Redesigning a Nanobody Against a CpXC Domain-Containing Protein from Mesorhizobium

The target is a CpXC domain-containing protein from the bacterium Mesorhizobium, and the chain shown may be only one domain of it. The binder is a nanobody, a single antibody domain that reaches its target mainly through three loops, CDR1, CDR2 and CDR3. Both chains are numbered sequentially from their first residue, so the nanobody numbers do not follow an antibody scheme.

Target sequence: MPWTLMHAHDAGQVARIRCGHCNIKRFYKPKELREVIGNVSIEDVRAKVRCEKCGRKESMNAELFHPVGQEAVTIRFRRLVEIRWEKRVIWKDE
Starting nanobody sequence: DVQLVESGGGLVQPGGSLRLSCAASESISSKYYMAWYRQGPGEQRELVAVILNKGRTEYADSVKGRFTISRDNAKNMVYLLMSNLRPEDTAVYYCNRGSSAPWGQGTQVTVSS

Structure prediction before any mutation:
């Protein structure tokens, strides 16, 4: 059985996603992350995300953990506000 | 970045026991959960056991009752005690700190008569 984002949510864990190239780091609630990329395991998260600055996937690092002490009260989450669906029409000449 | 080194594998007869060890290059404090995975010949890597920061454990159905995961945070060690081994348990076993970091070399377990 894989350890999924919902397991992480139920266990009170936090997701940290970092771009190793840009050194940009973001914290997510696993339940909100699941809404965007599906109920995947942490090792699969890398394939579902890319750096918002450089666009690369291969530099991404993802980690689940339990914040403790001061970190538990100082983490600032990147929060899910809205998911929008837009129609895109693609034509190709034969 | 933490490095994890697996050891304790070997050749064992069916019904035998082994204890695998995972040494971490830095603290695996109560902040982190730890896991064992395995990958058999021609198979995808699969989760075997998880131990959470407060000691709660979870196991794959195929190993329940036979395998026990434990941790010693003071020594930065994680263990997998494997009992009543079967040929199907033959695989390279990997330790992980719940991250997408590169896998270590693993430790080979071979169960054969």
């Amino acid at each position: 059985m894989p350890w999924t984002l919902m397991h992480a949510h139920d266990a009170g864990q936090v997701a940290r996603i970092r771009c190793g190239h840009c050194n940009i780091k973001r914290f997510y609630k696993p339940k909100e992350l699941r809404e965007v990329i599906g109920n995947v395991s942490i090792e699969d998260v890398r394939a579902k995300v890319r750096c918002e600055k450089c666009g690369r996937k291969e530099s991404m690092n993802a980690e689940l953990f339990h914040p403790v002490g001061q970190e538990a009260v100082t983490i600032r989450f990147r929060r899910l506000v809205e998911i929008r669906w837009e129609k895109r029409v693609i034509w190709k000449d034969e | 970045d933490v490095q994890l080194v697996e050891s304790g594998g070997g050749l064992v007869q069916p019904g035998g026991s082994l204890r695998l060890s995972c040494a971490a290059s830095e603290s695996i404090s109560s902040k982190y959960y730890m896991a064992w995975y395995r990958q058999g010949p021609g198979e995808q890597r699969e989760l075997v056991a998880v131990i959470l920061n407060k000691g709660r454990t979870e196991y794959a159905d195929s190993v329940k009752g036979r395998f026990t995961i434990s941790r010693d945070n003071a020594k930065n060690m994680v263990y997998l005690l494997m009992s009543n081994l079967r040929p199907e348990d033959t695989a390279v076993y990997y330790c992980n700190r719940g991250s997408s970091a590169p896998w270590g070399q693993g430790t080979q377990v071979t169960v054969s008569s």

Every structure and every verdict on binding described here was computed, and none was measured in a laboratory.

The target's site was mixed in character. Near the chain's start, M1, P2 and W3 offered a greasy patch. A strand running through A62, E63, L64 and F65 offered backbone groups and an acidic side chain, and the helices added E43, R46 and E71. In the starting model, the nanobody's D1 formed a salt bridge with target R18, and its K31 formed one with target E71. From CDR1, Y33 packed on W3, Q13 and L64 of the target, while Y32 packed on E63 and F65. In CDR2, V50 and L52 lay against W3. In CDR3, R97 paired with E63, G98 and S100 made backbone hydrogen bonds to L64 and A62, and S99 packed on E63. Each step below was compared with the incumbent, the best design so far.

Step 1 made one mutation in CDR3, G98→V. Introducing it into the binder decreased its predicted affinity for the target, and the starting design remained the incumbent. G98 had met target L64 through a hydrogen bond between the two backbones. The variant's complex could not be modelled with confidence, so its contacts cannot be read, and the loss is left unexplained.

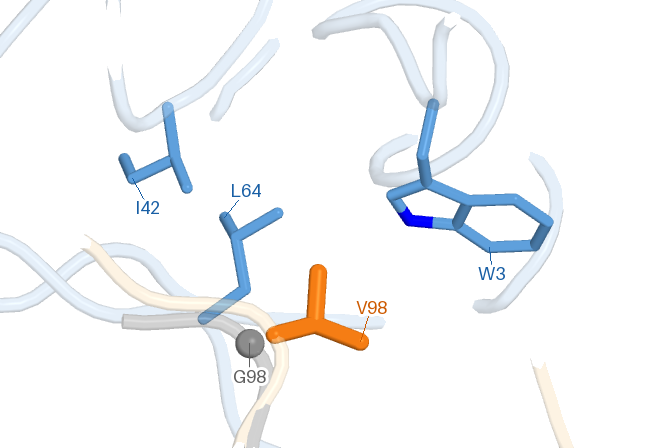
Close-up of G98→V near target residues W3, I42 and L64, with the old side chain gray, the new one orange and the target's residues blue. Here and below, any dashes link polar atoms that lie close in one sampled model; the text follows the consensus of the predictions, so the two can differ.

Step 2 combined N53→T in CDR2 with G98→W and A101→R in CDR3. Adding the three to the binder should make binding weaker, according to the prediction, and the incumbent stayed. N53 had hydrogen-bonded to target H66, G98 had bonded to L64 through its backbone, and A101 had only grazed N61. Tryptophan and arginine are far bulkier than the residues they replaced, so crowding is a reasonable inference. No reliable model was obtained, however, and the three effects cannot be separated.

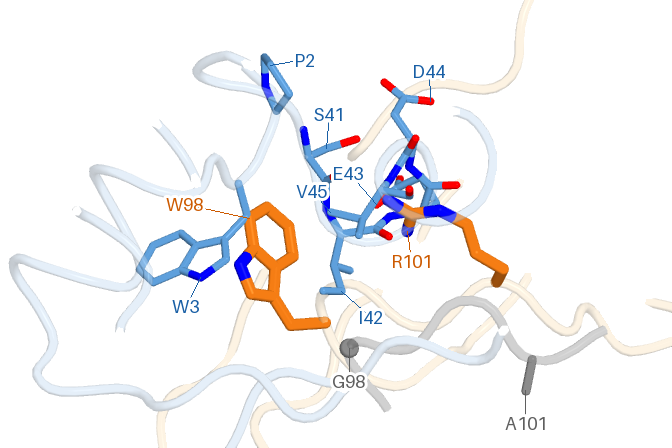
G98→W and A101→R, with the variant laid onto the earlier design's pose, near target residues P2, W3, I42 and E43.

Step 3 paired Y32→W in CDR1 with V50→I in CDR2. This variant was predicted to bind the target more tightly than the incumbent, so both mutations were carried forward. W32 packed on target E63 and F65, as Y32 had, and I50 stayed against W3, as V50 had. The nanobody's S100 also gained packing on E43. Both new side chains are larger and offer more nonpolar surface, which may have strengthened contacts already present, though the two shares are unknown.

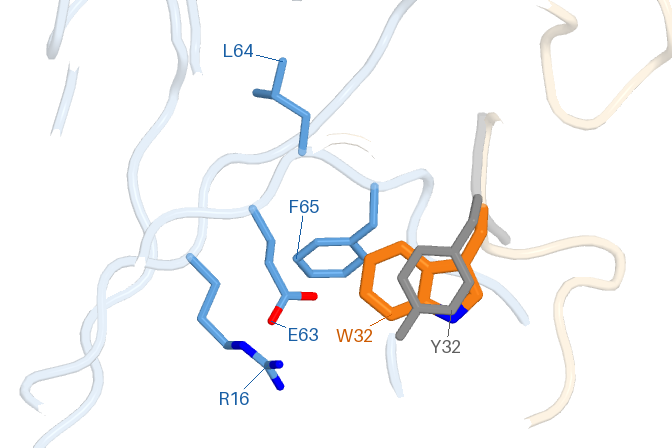
Y32→W beside target residues R16, E63, L64 and F65.

Step 4 combined S30→D and Y33→F in CDR1 with G98→V in CDR3. Against the target, the trio made for a much better binder by prediction, and all three mutations were carried forward. F33 kept its packing on W3 and Q13, exchanged L64 for A11 and H66, and had no hydroxyl. V98 kept the backbone bond to L64 and now packed on that residue too, while D30 made only slight contact with H66. Elsewhere, the nanobody's R45 formed a salt bridge with target E43, L47 bonded to M1 through its backbone, and A60 packed on M1. Y37 lost its contacts with E43, and L47 its packing on W3. Added nonpolar surface at 33 and 98 probably helped, but no single mutation can be credited. G98→V had fared worse alone on the starting design, so its value may depend on its surroundings.

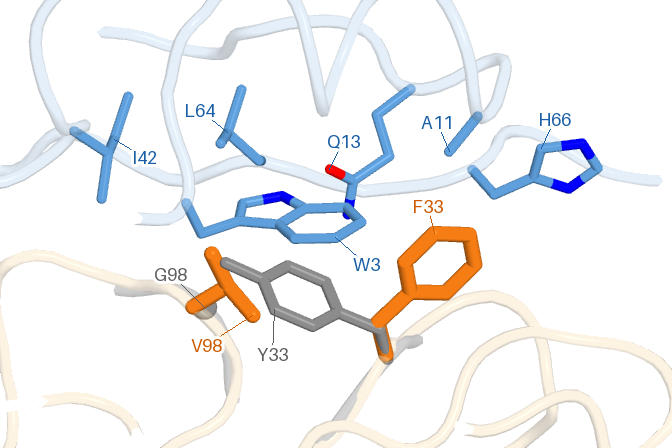
Y33→F and G98→V around target residues W3, A11, Q13, L64 and H66.

Step 5 changed one CDR3 residue, S99→D. For binding to the target, the mutation was predicted to be severely harmful, and the incumbent stayed. S99 had packed on target E63, and its side chain had hydrogen-bonded to the backbone of A62. D99 instead bonded to the backbone of W3 and packed on S41, and the R45 salt bridge with E43 disappeared. Placing a negative charge in a neighborhood containing E43 and E63 is a likely reason for the shift.

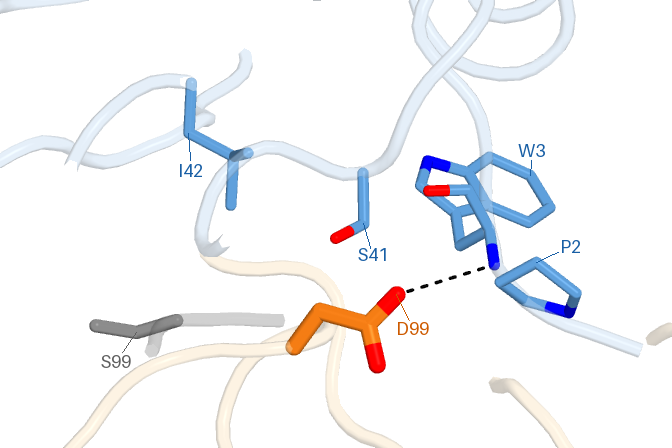
S99→D near target residues P2, W3, S41 and I42, with the old binder laid onto the new pose.

Step 6 combined I50→V in CDR2 with S99→T and S100→E in CDR3. Introducing them into the binder greatly decreased its predicted affinity for the target, and none was kept. In the incumbent, I50 packed on W3, S99 held the backbone of A62, and S100 packed on R46 while hydrogen-bonding to N61 and to A62's backbone. S100→E put a larger, charged side chain into that close-fitting spot, a plausible source of trouble. With no dependable pose and three changes at once, that remains a suspicion.

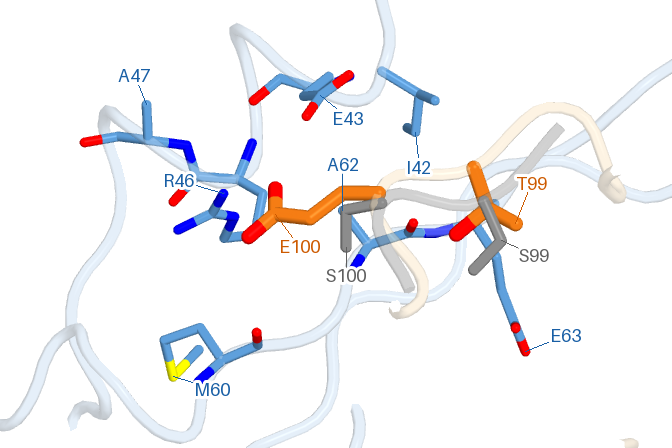
S99→T and S100→E, with the variant laid onto the earlier design's pose, near target residues E43, R46, N61, A62 and E63.

Step 7 joined F33→W in CDR1, I50→V in CDR2 and S99→R in CDR3. Adding this set to the binder should make binding much weaker, the prediction said, and the incumbent was unchanged. F33 had packed on W3, A11, Q13 and H66 of the target, I50 on W3, and S99 on E63. Arginine's positive charge might have been expected to suit E63, yet any such attraction did not rescue the set. The modelled pose was too uncertain to show which replacement did the damage.

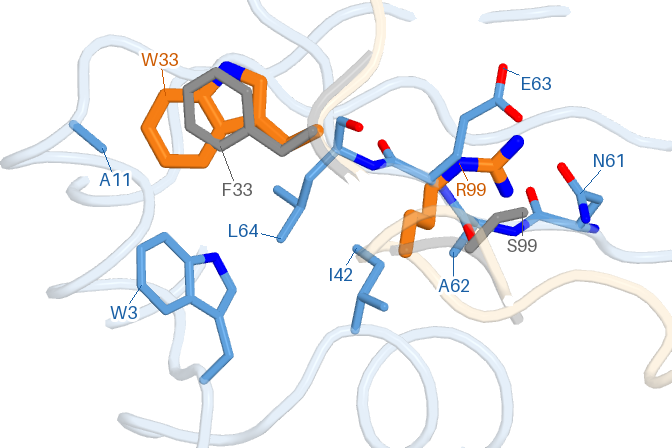
F33→W and S99→R, with the variant laid onto the earlier design's pose, near target residues W3, A11, N61, A62 and E63.

Step 8 made a single CDR1 mutation, F33→L. This variant was predicted to bind the target far less tightly than the incumbent, which therefore stayed. L33 still packed on target W3 but lost A11, Q13 and H66. The nanobody's L47 and A60 also gave up contacts with M1, while L47 gained packing on W3 and N53 on H66. Leucine is nonpolar but lacks an aromatic ring, so the inference is that greasiness alone was not enough here.

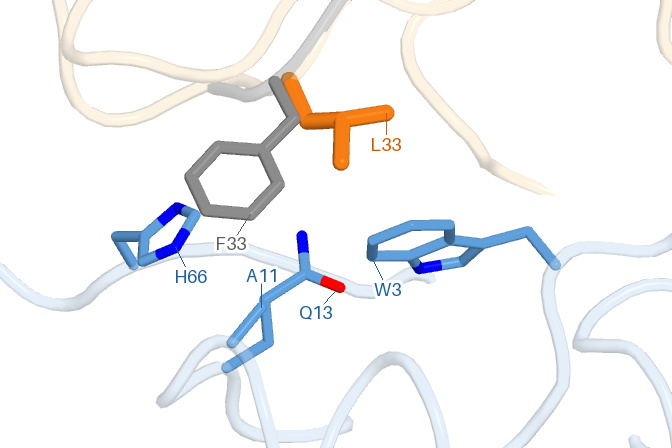
F33→L beside target residues W3, A11, Q13 and H66.

Step 9 tried S99→G in CDR3. Against the target, it made for a much worse binder by prediction, and S99 was retained. Glycine has no side chain with which to hold the backbone of A62 or pack on E63, and G99 merely grazed I42, E43 and A62. The R45 salt bridge with E43 and V98's backbone bond to L64 were lost as well, though V98 gained packing on W3. The missing serine side chain is the simplest explanation.

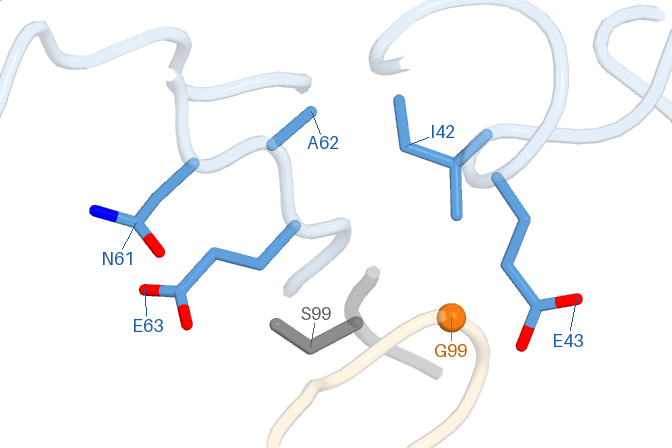
S99→G near target residues I42, E43, N61, A62 and E63.

Step 10 changed V98→S in CDR3. For binding to the target, this was predicted to be strongly harmful, and V98 stayed. S98 still packed on L64, but its side chain now bonded to L64's backbone, in place of the earlier link between the two backbones. The nanobody's F33 lost A11 and H66, and R45 lost E43, while N53 gained packing on H66. The likely reason is that a small polar side chain replaced a nonpolar one beside L64.

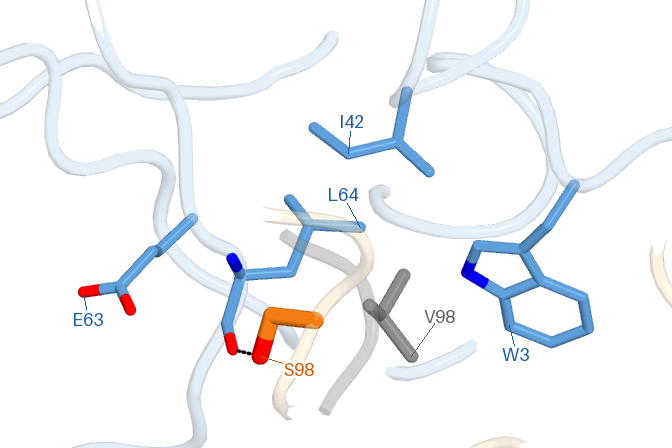
V98→S near target residues W3, I42, E63 and L64.

Step 11 combined L52→S and Y59→Q in CDR2 with R97→S in CDR3. Introducing the three into the binder greatly decreased its predicted affinity for the target, and none was kept. L52 had packed on W3, Y59 had lightly touched M1, and R97 had formed a salt bridge with E63. Serine cannot replace either leucine's nonpolar bulk or arginine's charge, so both losses are suspects. The variant had no trustworthy pose, and the blame cannot be divided.

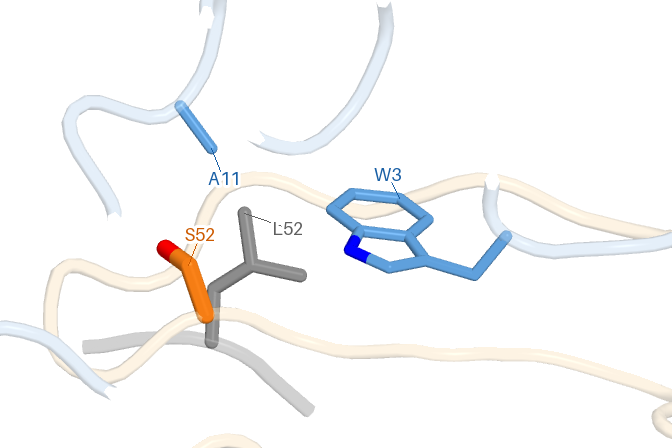
L52→S near target residues W3 and A11.

Step 12 replaced a CDR1 residue, F33→Y. Adding the mutation to the binder should make binding much weaker, by prediction, and F33 remained. Y33 kept all of its packing on W3, A11, Q13 and H66, and its side chain even gained a hydrogen bond to the backbone of A11. The one listed loss was the salt bridge between the nanobody's R45 and target E43. Tyrosine's added hydroxyl may fit poorly in a largely nonpolar setting, but the contacts alone do not account for so large a drop.

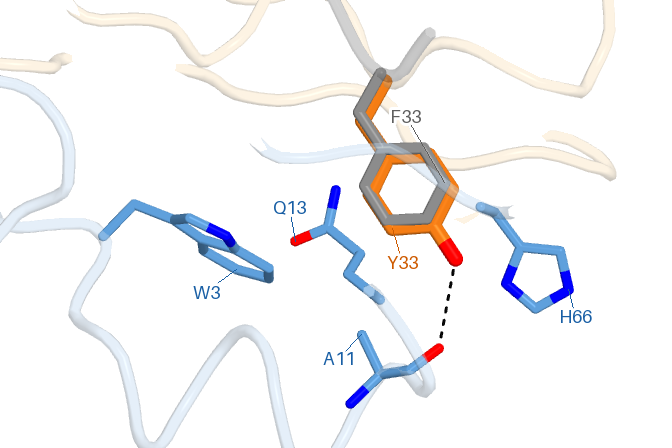
F33→Y beside target residues W3, A11, Q13 and H66.

Step 13 made one CDR3 mutation, V98→L. This variant was predicted to bind the target more tightly than the incumbent, and L98 was carried forward. L98 kept the backbone bond to L64 but exchanged packing on that residue for packing on W3. Its neighbor S99 gained a hydrogen bond to E63. Leucine's longer nonpolar side chain probably suited the aromatic surface of W3.

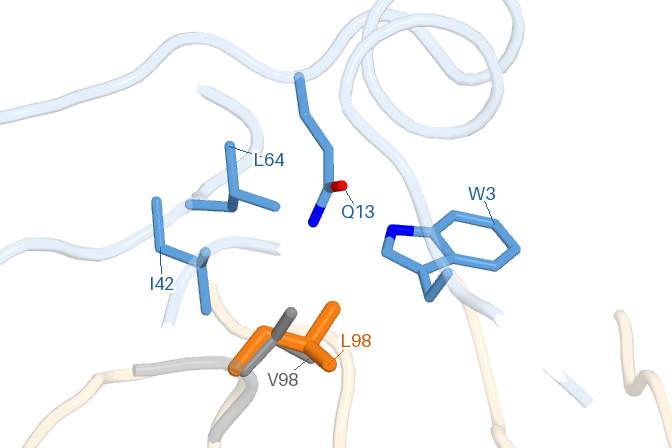
V98→L near target residues W3, Q13, I42 and L64.

Step 14 introduced S99→D into the new incumbent. Against the target, the mutation made for a much worse binder by prediction, and S99 was kept. S99 had hydrogen-bonded to N61 and E63 and packed on E63, whereas D99 only brushed I42 and E43. The R45 salt bridge with E43 and L52's packing on W3 were also lost. Repulsion between aspartate and the target's acidic residues again fits the result.

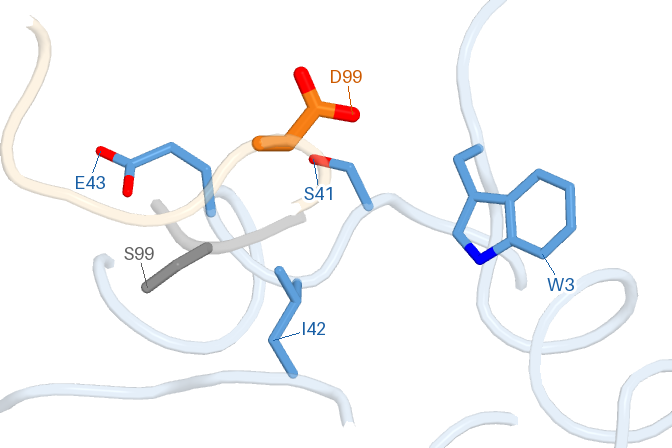
S99→D near target residues W3, S41, I42 and E43, with the old binder laid onto the new pose.

Step 15 paired F33→W in CDR1 with S100→T in CDR3. For binding to the target, the pair was predicted to be severely harmful, and the incumbent stayed. W33 packed on the same four target residues as F33. T100 kept R46 and both bonds to A62's backbone but lost the one to N61. A101's backbone bond to N61 and the R45 salt bridge with E43 also vanished. Both new side chains are larger, so a tight fit may have been disturbed, but the two effects cannot be separated.

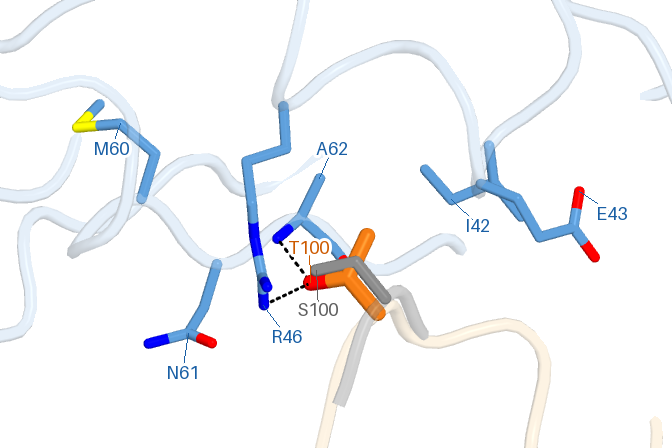
S100→T near target residues I42, E43, R46, N61 and A62.

Step 16 introduced S99→G into the incumbent carrying L98. It decreased the binder's predicted affinity for the target, and S99 was retained. G99 lost the hydrogen bonds to N61 and E63 and the packing on E63. S100 gained packing on E63 and a side-chain bond to L64's backbone, and N53 packed on H66, but the R45 salt bridge and L52's packing on W3 were lost. The new contacts apparently did not make up for the absent serine side chain.

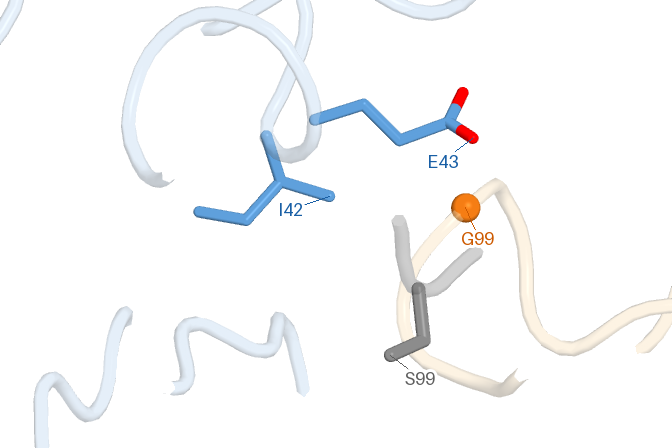
S99→G near target residues I42 and E43, with the old binder laid onto the new pose.

Step 17 combined W32→F in CDR1 with L98→S and S100→T in CDR3. Adding them to the binder should make binding much weaker, the prediction said, and none was kept. W32 had packed on E63 and F65, L98 on W3, and S100 had bonded to N61 and A62. Exchanging L98 for a small polar residue is a reasonable suspect, but the model gave no reliable pose, and the mutations came together.

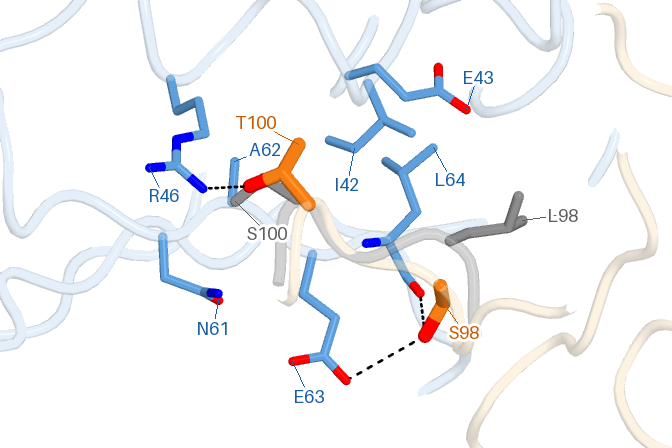
L98→S and S100→T near target residues R46, N61, A62, E63 and L64.

The best design overall was therefore the incumbent from step 13, which carried S30→D, Y32→W, Y33→F, V50→I and G98→L relative to the start. It was predicted to bind far more tightly than the starting nanobody.

Final nanobody sequence: DVQLVESGGGLVQPGGSLRLSCAASESISDKWFMAWYRQGPGEQRELVAIILNKGRTEYADSVKGRFTISRDNAKNMVYLLMSNLRPEDTAVYYCNRLSSAPWGQGTQVTVSS

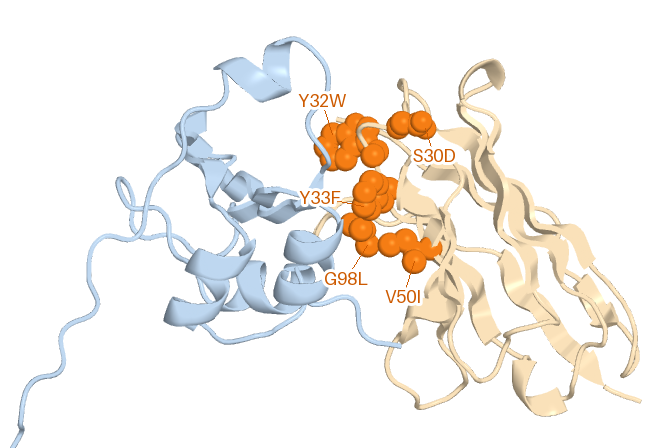
The whole final complex, with the target pale blue, the binder pale orange and the side chains that differ from the start shown as orange spheres.

Taken together, the predictions favor a binder that presents nonpolar side chains to the target's W3 and polar or charged ones to the strand around E63. At position 33 they favor phenylalanine: leucine and tyrosine each fared much worse alone, and tryptophan failed only in combinations. At position 98 they favor leucine, then valine, with serine a poor choice. Valine's failure in the starting design warns that this preference may depend on the rest of the interface. I50 and L52 also belong to the nonpolar patch on W3, and W32 covers E63 and F65, but these positions were changed only alongside others, so their individual worth is less certain.

Position 99 favors serine, small and able to hydrogen-bond. Aspartate and glycine each lost ground in two different incumbents, which argues against both a negative charge and an empty space there. S100, bonded to A62 and N61, is best left alone, although its replacements were never tested singly. Positive charge has clear partners on the target: R97 with E63, R45 with E43 and K31 with E71. The R45 pairing vanished in most of the weaker variants that could be modelled, so it is worth checking in any new design, though whether its loss was cause or consequence is unknown. What to avoid, on these predictions, is acid at position 99, a small polar residue at position 98, and any substitute for the phenylalanine at position 33.